The target was an AHH domain-containing protein from a Polyangiaceae bacterium.

Target sequence: MKKALENSVFKFKRKAGESTHHIVPIESNVEGAERCRKLLDKLKLNIDEEYNGVFLPMYKNSPNPGGAIVHATLDNPVYYKKVLDSLRKATSQADAIRRLRRIRETLLDGTFYHANL

Starting minibinder sequence: QSFSRSEILADVIERALKTARKAEKSEKAYEAVELAVRELREHPNVRFSKAELHAAWDELERRVDEILAA

Modelled complex:
């Protein structure tokens, strides 16, 4: 994931105290996570592509000048439901990628839970 | 010279749409949208609010959808 983000056309750069976050997680068993993974599989999206990744502050005490959502807070059913609800609306693979990239922006700017995704 | 926020916004939007019109795939057109929003967010001279950046992204996606539908 880290190389996918850094080598993307967006050229994301990992900052001090940031973790690599999968928007749809590889391994979480929290409610909603498996449904998100099944939807990526249905859409034939690769979970390790840049569109499913974002650099986020790891912990609440990590440097966070942009006000991003903290990585350690995201493994919860409310998060996965909101991700799933956005991806369900996708009309194509390209639209699903677009929605993942919009989710990434809202995680980076801290608006995720209030955003209309 | 000093450009206004609205002039900078319009310039970035129109350059992104020019790139999107030349795109061979819809994915490339949407990439141009995200790159434009990133340019606005990282602009060295002008600060756009979160609401302004989301509105620009919504506008760009709407315009790109029209391009792809043509």
């Amino acid at each position: 994931m880290k190389k996918a983000l850094e080598n993307s056309v967006f050229k994301f750069k990992r900052k001090a105290g940031e973790s690599t976050h999968h928007i749809v997680p590889i391994e979480s068993n929290v409610e909603g996570a498996e449904r998100c993974r099944k939807l990526l599989d249905k859409l034939k999206l690769n979970i390790d592509e840049e569109y499913n990744g974002v650099f986020l502050p790891m912990y609440k005490n990590s440097p966070n000048p942009g006000g991003a959502i903290v990585h350690a807070t995201l493994d919860n059913p409310v998060y996965y439901k909101k991700v799933l609800d956005s991806l369900r609306k996708a009309t194509s693979q390209a639209d699903a990628i677009r929605r993942l990239r919009r989710i990434r922006e809202t995680l980076l700017d801290g608006t995720f839970y209030h955003a209309n995704l | 010279q000093s450009f206004s926020r609205s002039e900078i916004l319009a310039d970035v939007i129109e350059r992104a749409l020019k790139t999107a019109r030349k795109a061979e795939k819809s994915e490339k057109a949407y990439e141009a949208v995200e790159l434009a929003v990133r340019e606005l967010r990282e602009h060295p001279n002008v600060r756009f609010s979160k609401a302004e950046l989301h509105a620009a992204w919504d506008e760009l996606e709407r315009r790109v959808d029209e391009i792809l539908a043509a």

All structures and binding effects described here were computed rather than measured.

In round 1, introducing R38Q, K50P and W57H into the binder greatly decreased its predicted affinity relative to the reference (the best design so far, initially the starting one). In the reference, binder Arg38 and Lys50 hydrogen-bonded to the backbones of target Phe10 and Asp109, respectively, while binder Trp57 lay against target Arg101, Arg102 and Glu105. The variant could not be placed reliably on the target, so its contacts offered no explanation.

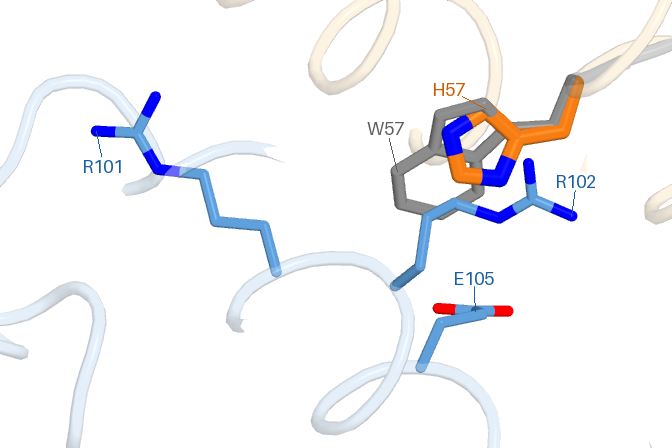
W57H overlaid on the reference pose near target Arg101, Arg102 and Glu105, with the old side chain in gray, the new one in orange and target residues in blue. Throughout, dashed lines are the polar contacts of just the one model drawn; the description keeps to bonds found in a majority of the models.

In round 2, the E27K, Y30F and K50D variant was expected to bind far more weakly than the reference. Binder Glu27 had grazed target Arg101, and binder Tyr30 had rested on target Arg98. The two charge reversals may have put like charges near target Arg101 and Asp109, although their effects could not be separated from the loss of the tyrosine hydroxyl.

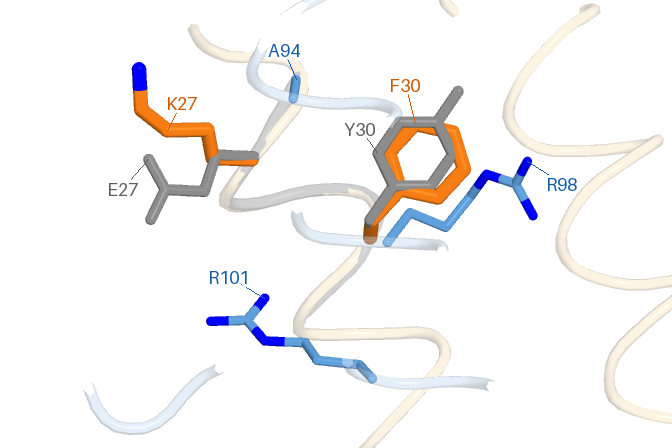
E27K and Y30F overlaid on the reference pose, with target Ala94, Arg98 and Arg101.

Round 3, with Y30W, E31Y and R41M, amounted to a large predicted setback. Binder Glu31 had formed a salt bridge with target Arg101, and binder Arg41 another with target Glu105. Neither tyrosine nor methionine carries the charge needed for such pairs, and tryptophan added bulk beside target Arg98. Any of these changes could have contributed.

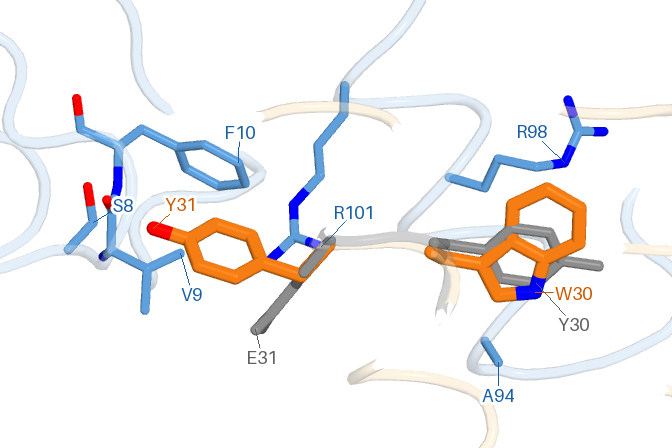
E31Y and Y30W overlaid on the reference pose, with target Val9, Phe10, Arg98 and Arg101.

The round 4 substitutions L35E, H54G and E61D were of interest because they severely impaired modelled binding. Binder Leu35 had covered the hydrophobic target residues Val9 and Phe10, where a carboxylate is probably costly to bury. Glycine removed the binder His54 side chain, which had hydrogen-bonded to target Asp109 and Thr111. Aspartate shortened the reach of binder Glu61, which had formed salt bridges with target Arg98 and Arg102.

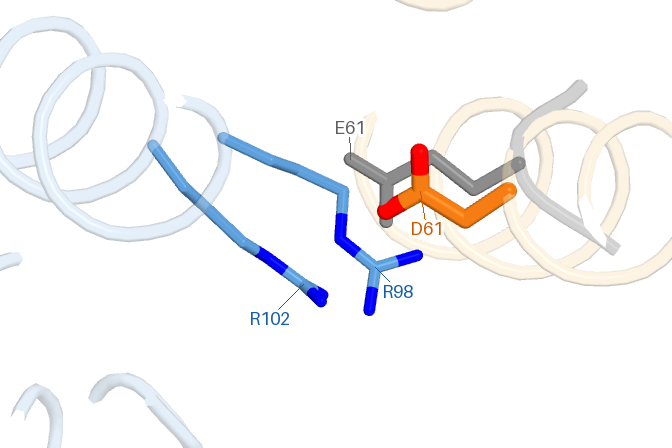
E61D, with target Arg98 and Arg102.

With E34H, R41K and W57A in round 5, predicted association deteriorated sharply. Binder Glu34 had touched target Phe10 and paired with target Arg101 and Arg104, a role that a mostly neutral histidine might fill poorly. Lysine kept the charge of binder Arg41 but not its broad guanidinium group, and alanine gave up most of the packing surface of binder Trp57.

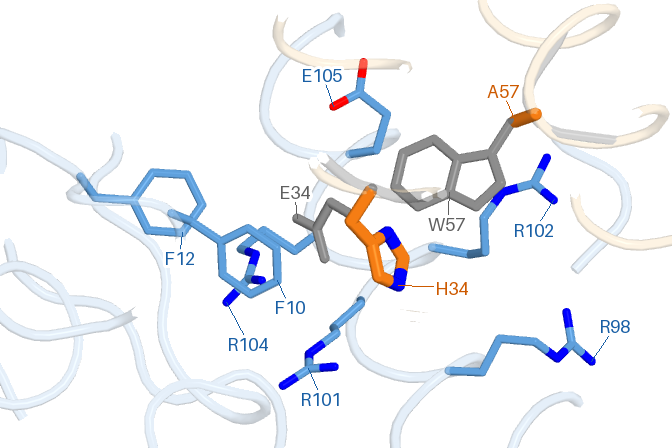
E34H and W57A overlaid on the reference pose, with target Phe10, Arg101, Arg102, Arg104 and Glu105.

In round 6, introducing E31M, R38N and H54G greatly lowered the computed affinity. The binder again lost the histidine that bonded to target Asp109 and Thr111, along with a charge facing target Arg101. Asparagine may also have been too short to reach the backbone of target Phe10 as binder Arg38 had, but no dependable complex emerged to show this.

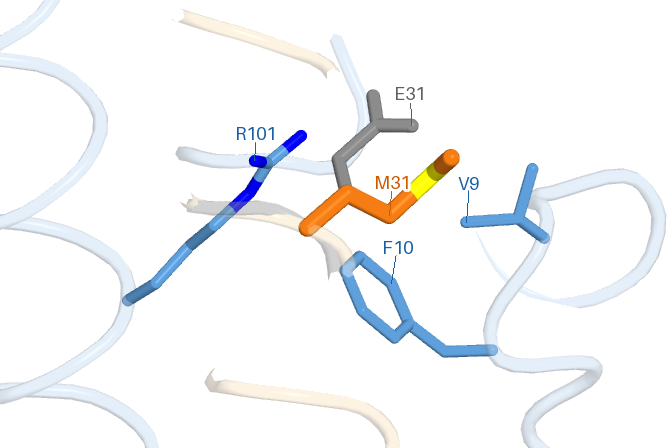
E31M overlaid on the reference pose, with target Val9, Phe10 and Arg101.

The round 7 variant, carrying Y30D, E34D and R41S, was expected to bind much less tightly than the reference. Each substitution shortened a side chain on the binder's second helix. Plausible costs were the loss of the ring against target Arg98, a carboxylate drawn back from target Arg101 and Arg104, and the loss of the salt bridge to target Glu105.

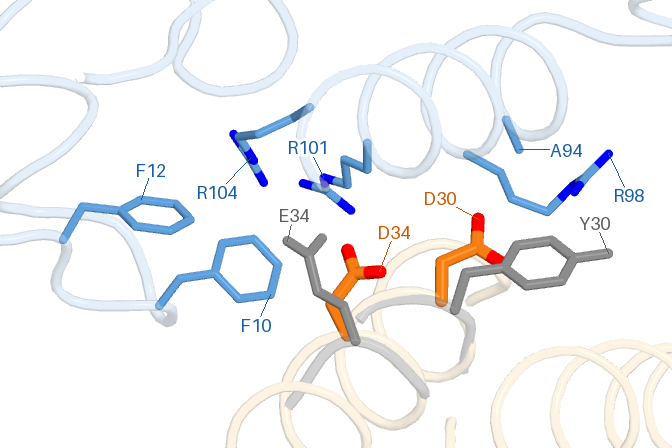
E34D and Y30D overlaid on the reference pose, with target Phe10, Arg98, Arg101 and Arg104.

For Y30K, K50R and E61M in round 8, the prediction was a major setback. Binder Tyr30 and Glu61 had both contacted target Arg98, so the variant brought a positive charge toward that arginine while removing its acidic partner, probably an unfavorable combination. K50R preserved the charge beside target Asp109, but its own effect was not isolated.

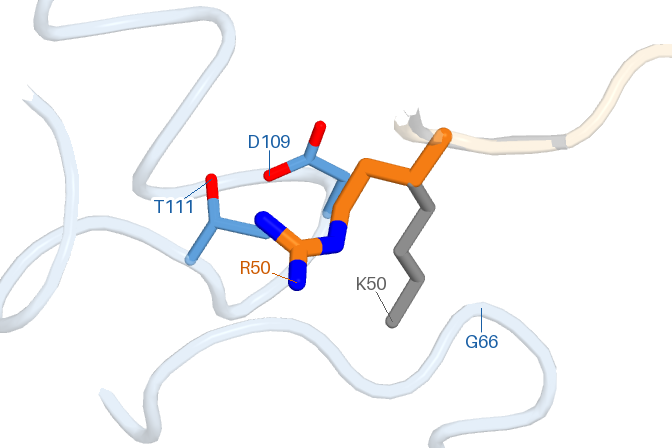
K50R overlaid on the reference pose, with target Gly66, Asp109 and Thr111.

In round 9, E34F, K50Q and H54K merited attention because they strongly impaired predicted binding. Phenylalanine put a bulky, uncharged ring where binder Glu34 had met target Arg101 and Arg104. Lysine at binder position 54 might in principle attract target Asp109, but its flexible chain may not have reproduced the histidine's hydrogen bonding to both that residue and target Thr111.

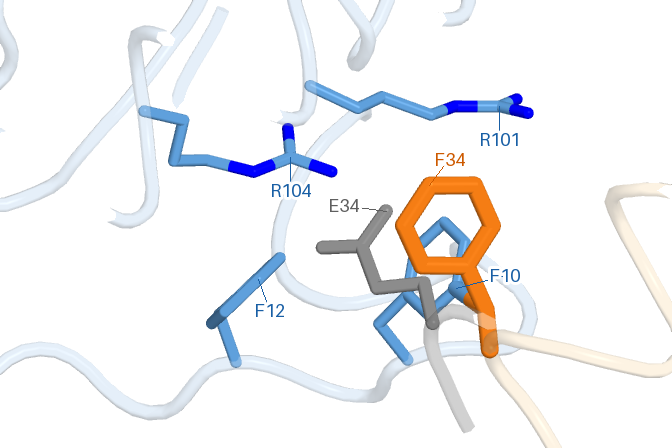
E34F, with target Phe10, Phe12, Arg101 and Arg104.

With E31R, R38Y and E61Y in round 10, modelled association became far weaker. Binder Glu31 and Glu61 had between them paired with target Arg98, Arg101 and Arg102. Removing both acids and adding an arginine probably suited this basic surface poorly. Tyrosine also replaced the flexible binder Arg38 with a rigid ring beside target Phe10 and Phe12.

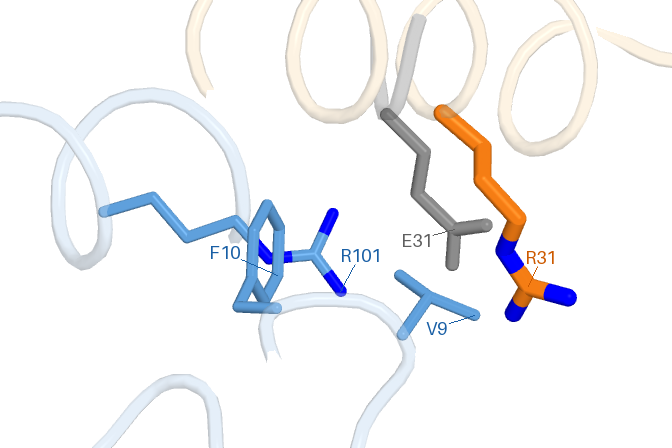
E31R, with target Val9, Phe10 and Arg101.

In round 11, introducing I13K, R38Q and W57H increased the predicted affinity, and the variant became the reference. Binder Gln38 kept the hydrogen bond to the backbone of target Phe10 and leaned on that residue instead of target Phe12. Binder His57 stayed against target Arg102 and Glu105, gave up target Arg101 and gained a hydrogen bond to target Arg102. Position 13, on the binder's first helix, made no consistent target contact before or after.

Elsewhere, binder Glu31 lost contact with target Phe10, and binder Glu34 lost its salt bridges and sat near the like-charged target Glu105, so the contacts did not fully explain the gain. R38Q and W57H had also appeared in round 1, which suggested that the accompanying substitution mattered.

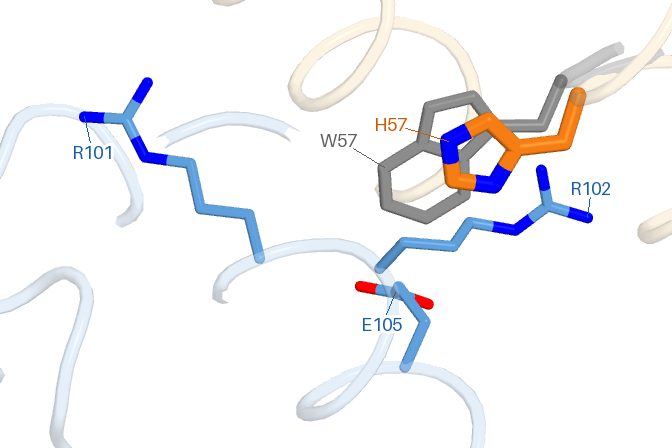
W57H, with target Arg101, Arg102 and Glu105.

In round 12, the E27L, E31I and E61M variant was expected to bind far more weakly than the new reference. Binder Glu27 had rested on target Ile97, binder Glu31 had paired with target Arg101, and binder Glu61 with target Arg98 and Arg102. Making all three hydrophobic presumably left the target's arginines with too little complementary charge.

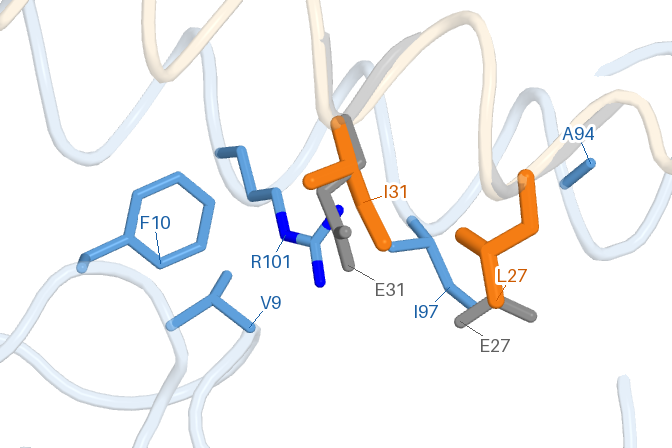
E27L and E31I overlaid on the reference pose, with target Val9, Phe10, Ile97 and Arg101.

Round 13, with S26A, K50P and A51E, amounted to a predicted improvement, and all three substitutions were carried forward. Binder Pro50 settled against target Thr111, giving up the lysine's hydrogen bond to target Asp109, and binder Arg41 gained contact with target Leu108. Binder Ala26, like the serine before it, only brushed target Ala94, while binder position 51 remained without a stable contact.

Proline is often tolerated near the start of a helix, which may apply here in the binder's third helix, but no single substitution could be credited. The reference now contained every substitution from round 1, so their predicted effect evidently depended on the surrounding sequence.

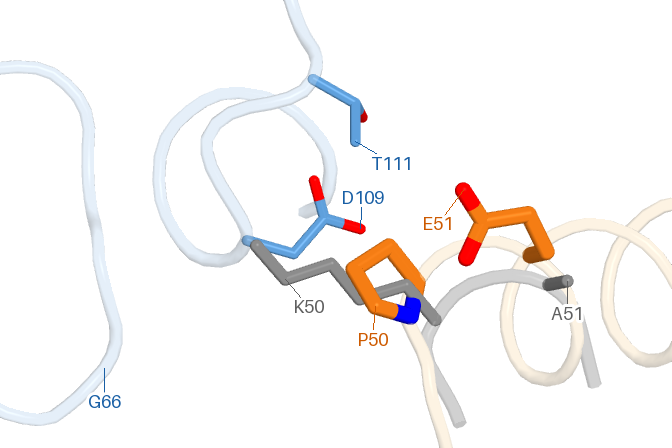
K50P and A51E, with target Gly66, Asp109 and Thr111.

The round 14 substitutions E31A, E34V and H57L were of interest because they greatly impaired computed binding. In the reference, binder Glu31 touched target Val9, binder Glu34 lay against target Phe10 and Arg101, and binder His57 against target Arg102 and Glu105, now without its hydrogen bond. Valine removed the like charge near target Glu105, but any relief was apparently outweighed, perhaps by poorer packing or by nonpolar groups facing charged residues.

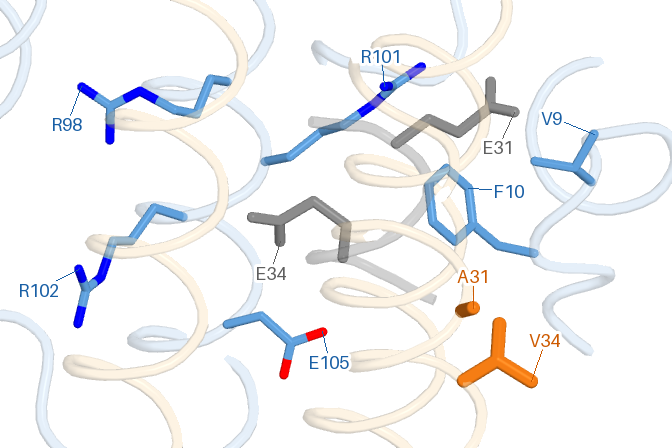
E34V and E31A overlaid on the reference pose, with target Val9, Phe10, Arg101 and Glu105.

With E31Q alone in round 15, predicted association improved, and the variant became the reference. Binder Glu31 had by then lost its salt bridge to target Arg101, and glutamine preserved the remaining contact with target Val9. The unchanged contact did not explain the gain, although a neutral amide of similar size may be easier to accommodate beside valine than an unpaired carboxylate.

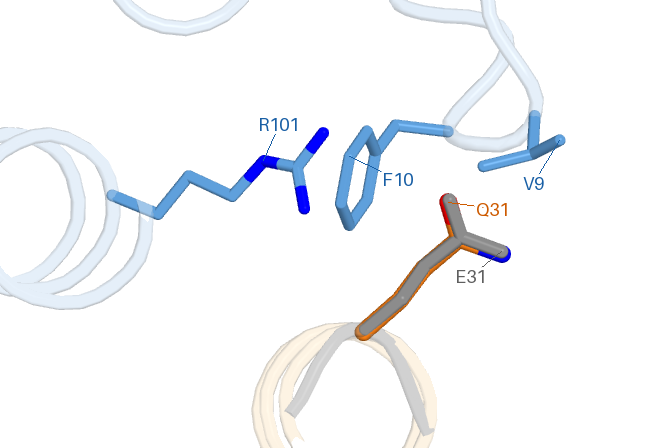
E31Q, with target Val9, Phe10 and Arg101.

In round 16, introducing R41H alone sharply decreased the predicted affinity. Binder Arg41 had formed a salt bridge with target Glu105 and lain against target Leu108. Histidine, shorter and mostly uncharged, probably could not maintain these interactions, and the variant had no well-defined binding mode. The same position may therefore have contributed to the losses in rounds 3, 5 and 7.

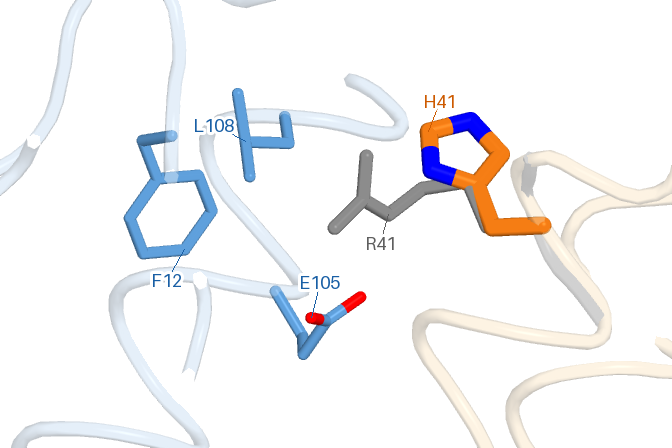
R41H overlaid on the reference pose, with target Phe12, Glu105 and Leu108.

The round 17 variant, carrying A26R, E27D and H54Y, was expected to bind much more weakly than the reference. Binder Ala26 and Glu27 had made only glancing contacts around target Ala94, whereas binder His54 had hydrogen-bonded to target Asp109 and Thr111. The larger tyrosine may have disrupted that arrangement, although the bulky new arginine could also have contributed.

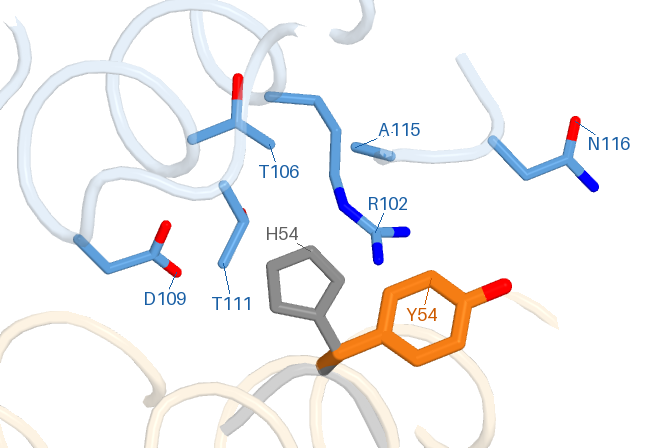
H54Y overlaid on the reference pose, with target Thr106, Asp109, Thr111 and Ala115.

The best design overall came from round 15 and carried I13K, S26A, E31Q, R38Q, K50P, A51E and W57H. Its interface was modelled with confidence, and its predicted binding was far better than that of the starting design.

Final sequence: QSFSRSEILADVKERALKTARKAEKAEKAYQAVELAVQELREHPNVRFSPEELHAAHDELERRVDEILAA

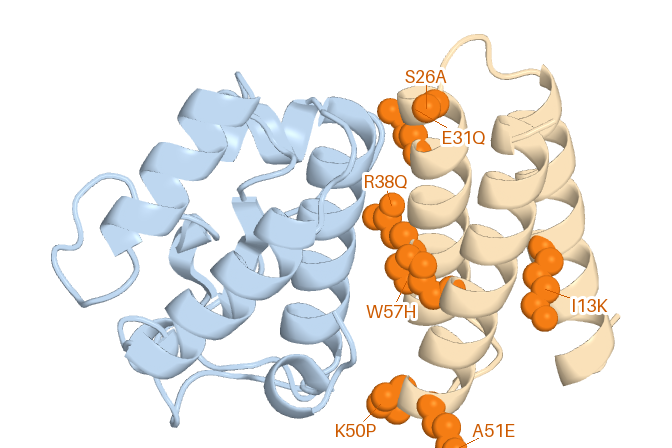
The whole final complex, with the target in pale blue, the binder in pale orange and the side chains that differ from the start as orange spheres.

Taken together, the predictions favored a binder whose second and third helices matched the charges on the target's helical face. The clearest case was binder Arg41, long and positively charged, against target Glu105 and Leu108. The acidic binder residues Asp58 (never varied) and Glu61 paired with target Arg102, with binder Glu61 and the ring of binder Tyr30 also engaging target Arg98. Binder His54 supplied hydrogen bonds to target Asp109 and Thr111.

At the target's Val9 and Phe10 loop, the favored binder offered hydrophobic Leu35, packing from Glu34, a hydrogen-bond donor at position 38 and, once the salt bridge there had gone, neutral Gln31. Binder Pro50 suited target Asp109 and Thr111, and binder His57 suited target Arg102 and Glu105, though both were favored only in certain combinations.

The predictions argued against replacing binder Arg41, stripping several acids from opposite the target's arginines, or adding positive charge there. Every variant altered at binder Tyr30, Glu34, Leu35, His54 or Glu61 also fared far worse, although none of these positions was tested alone.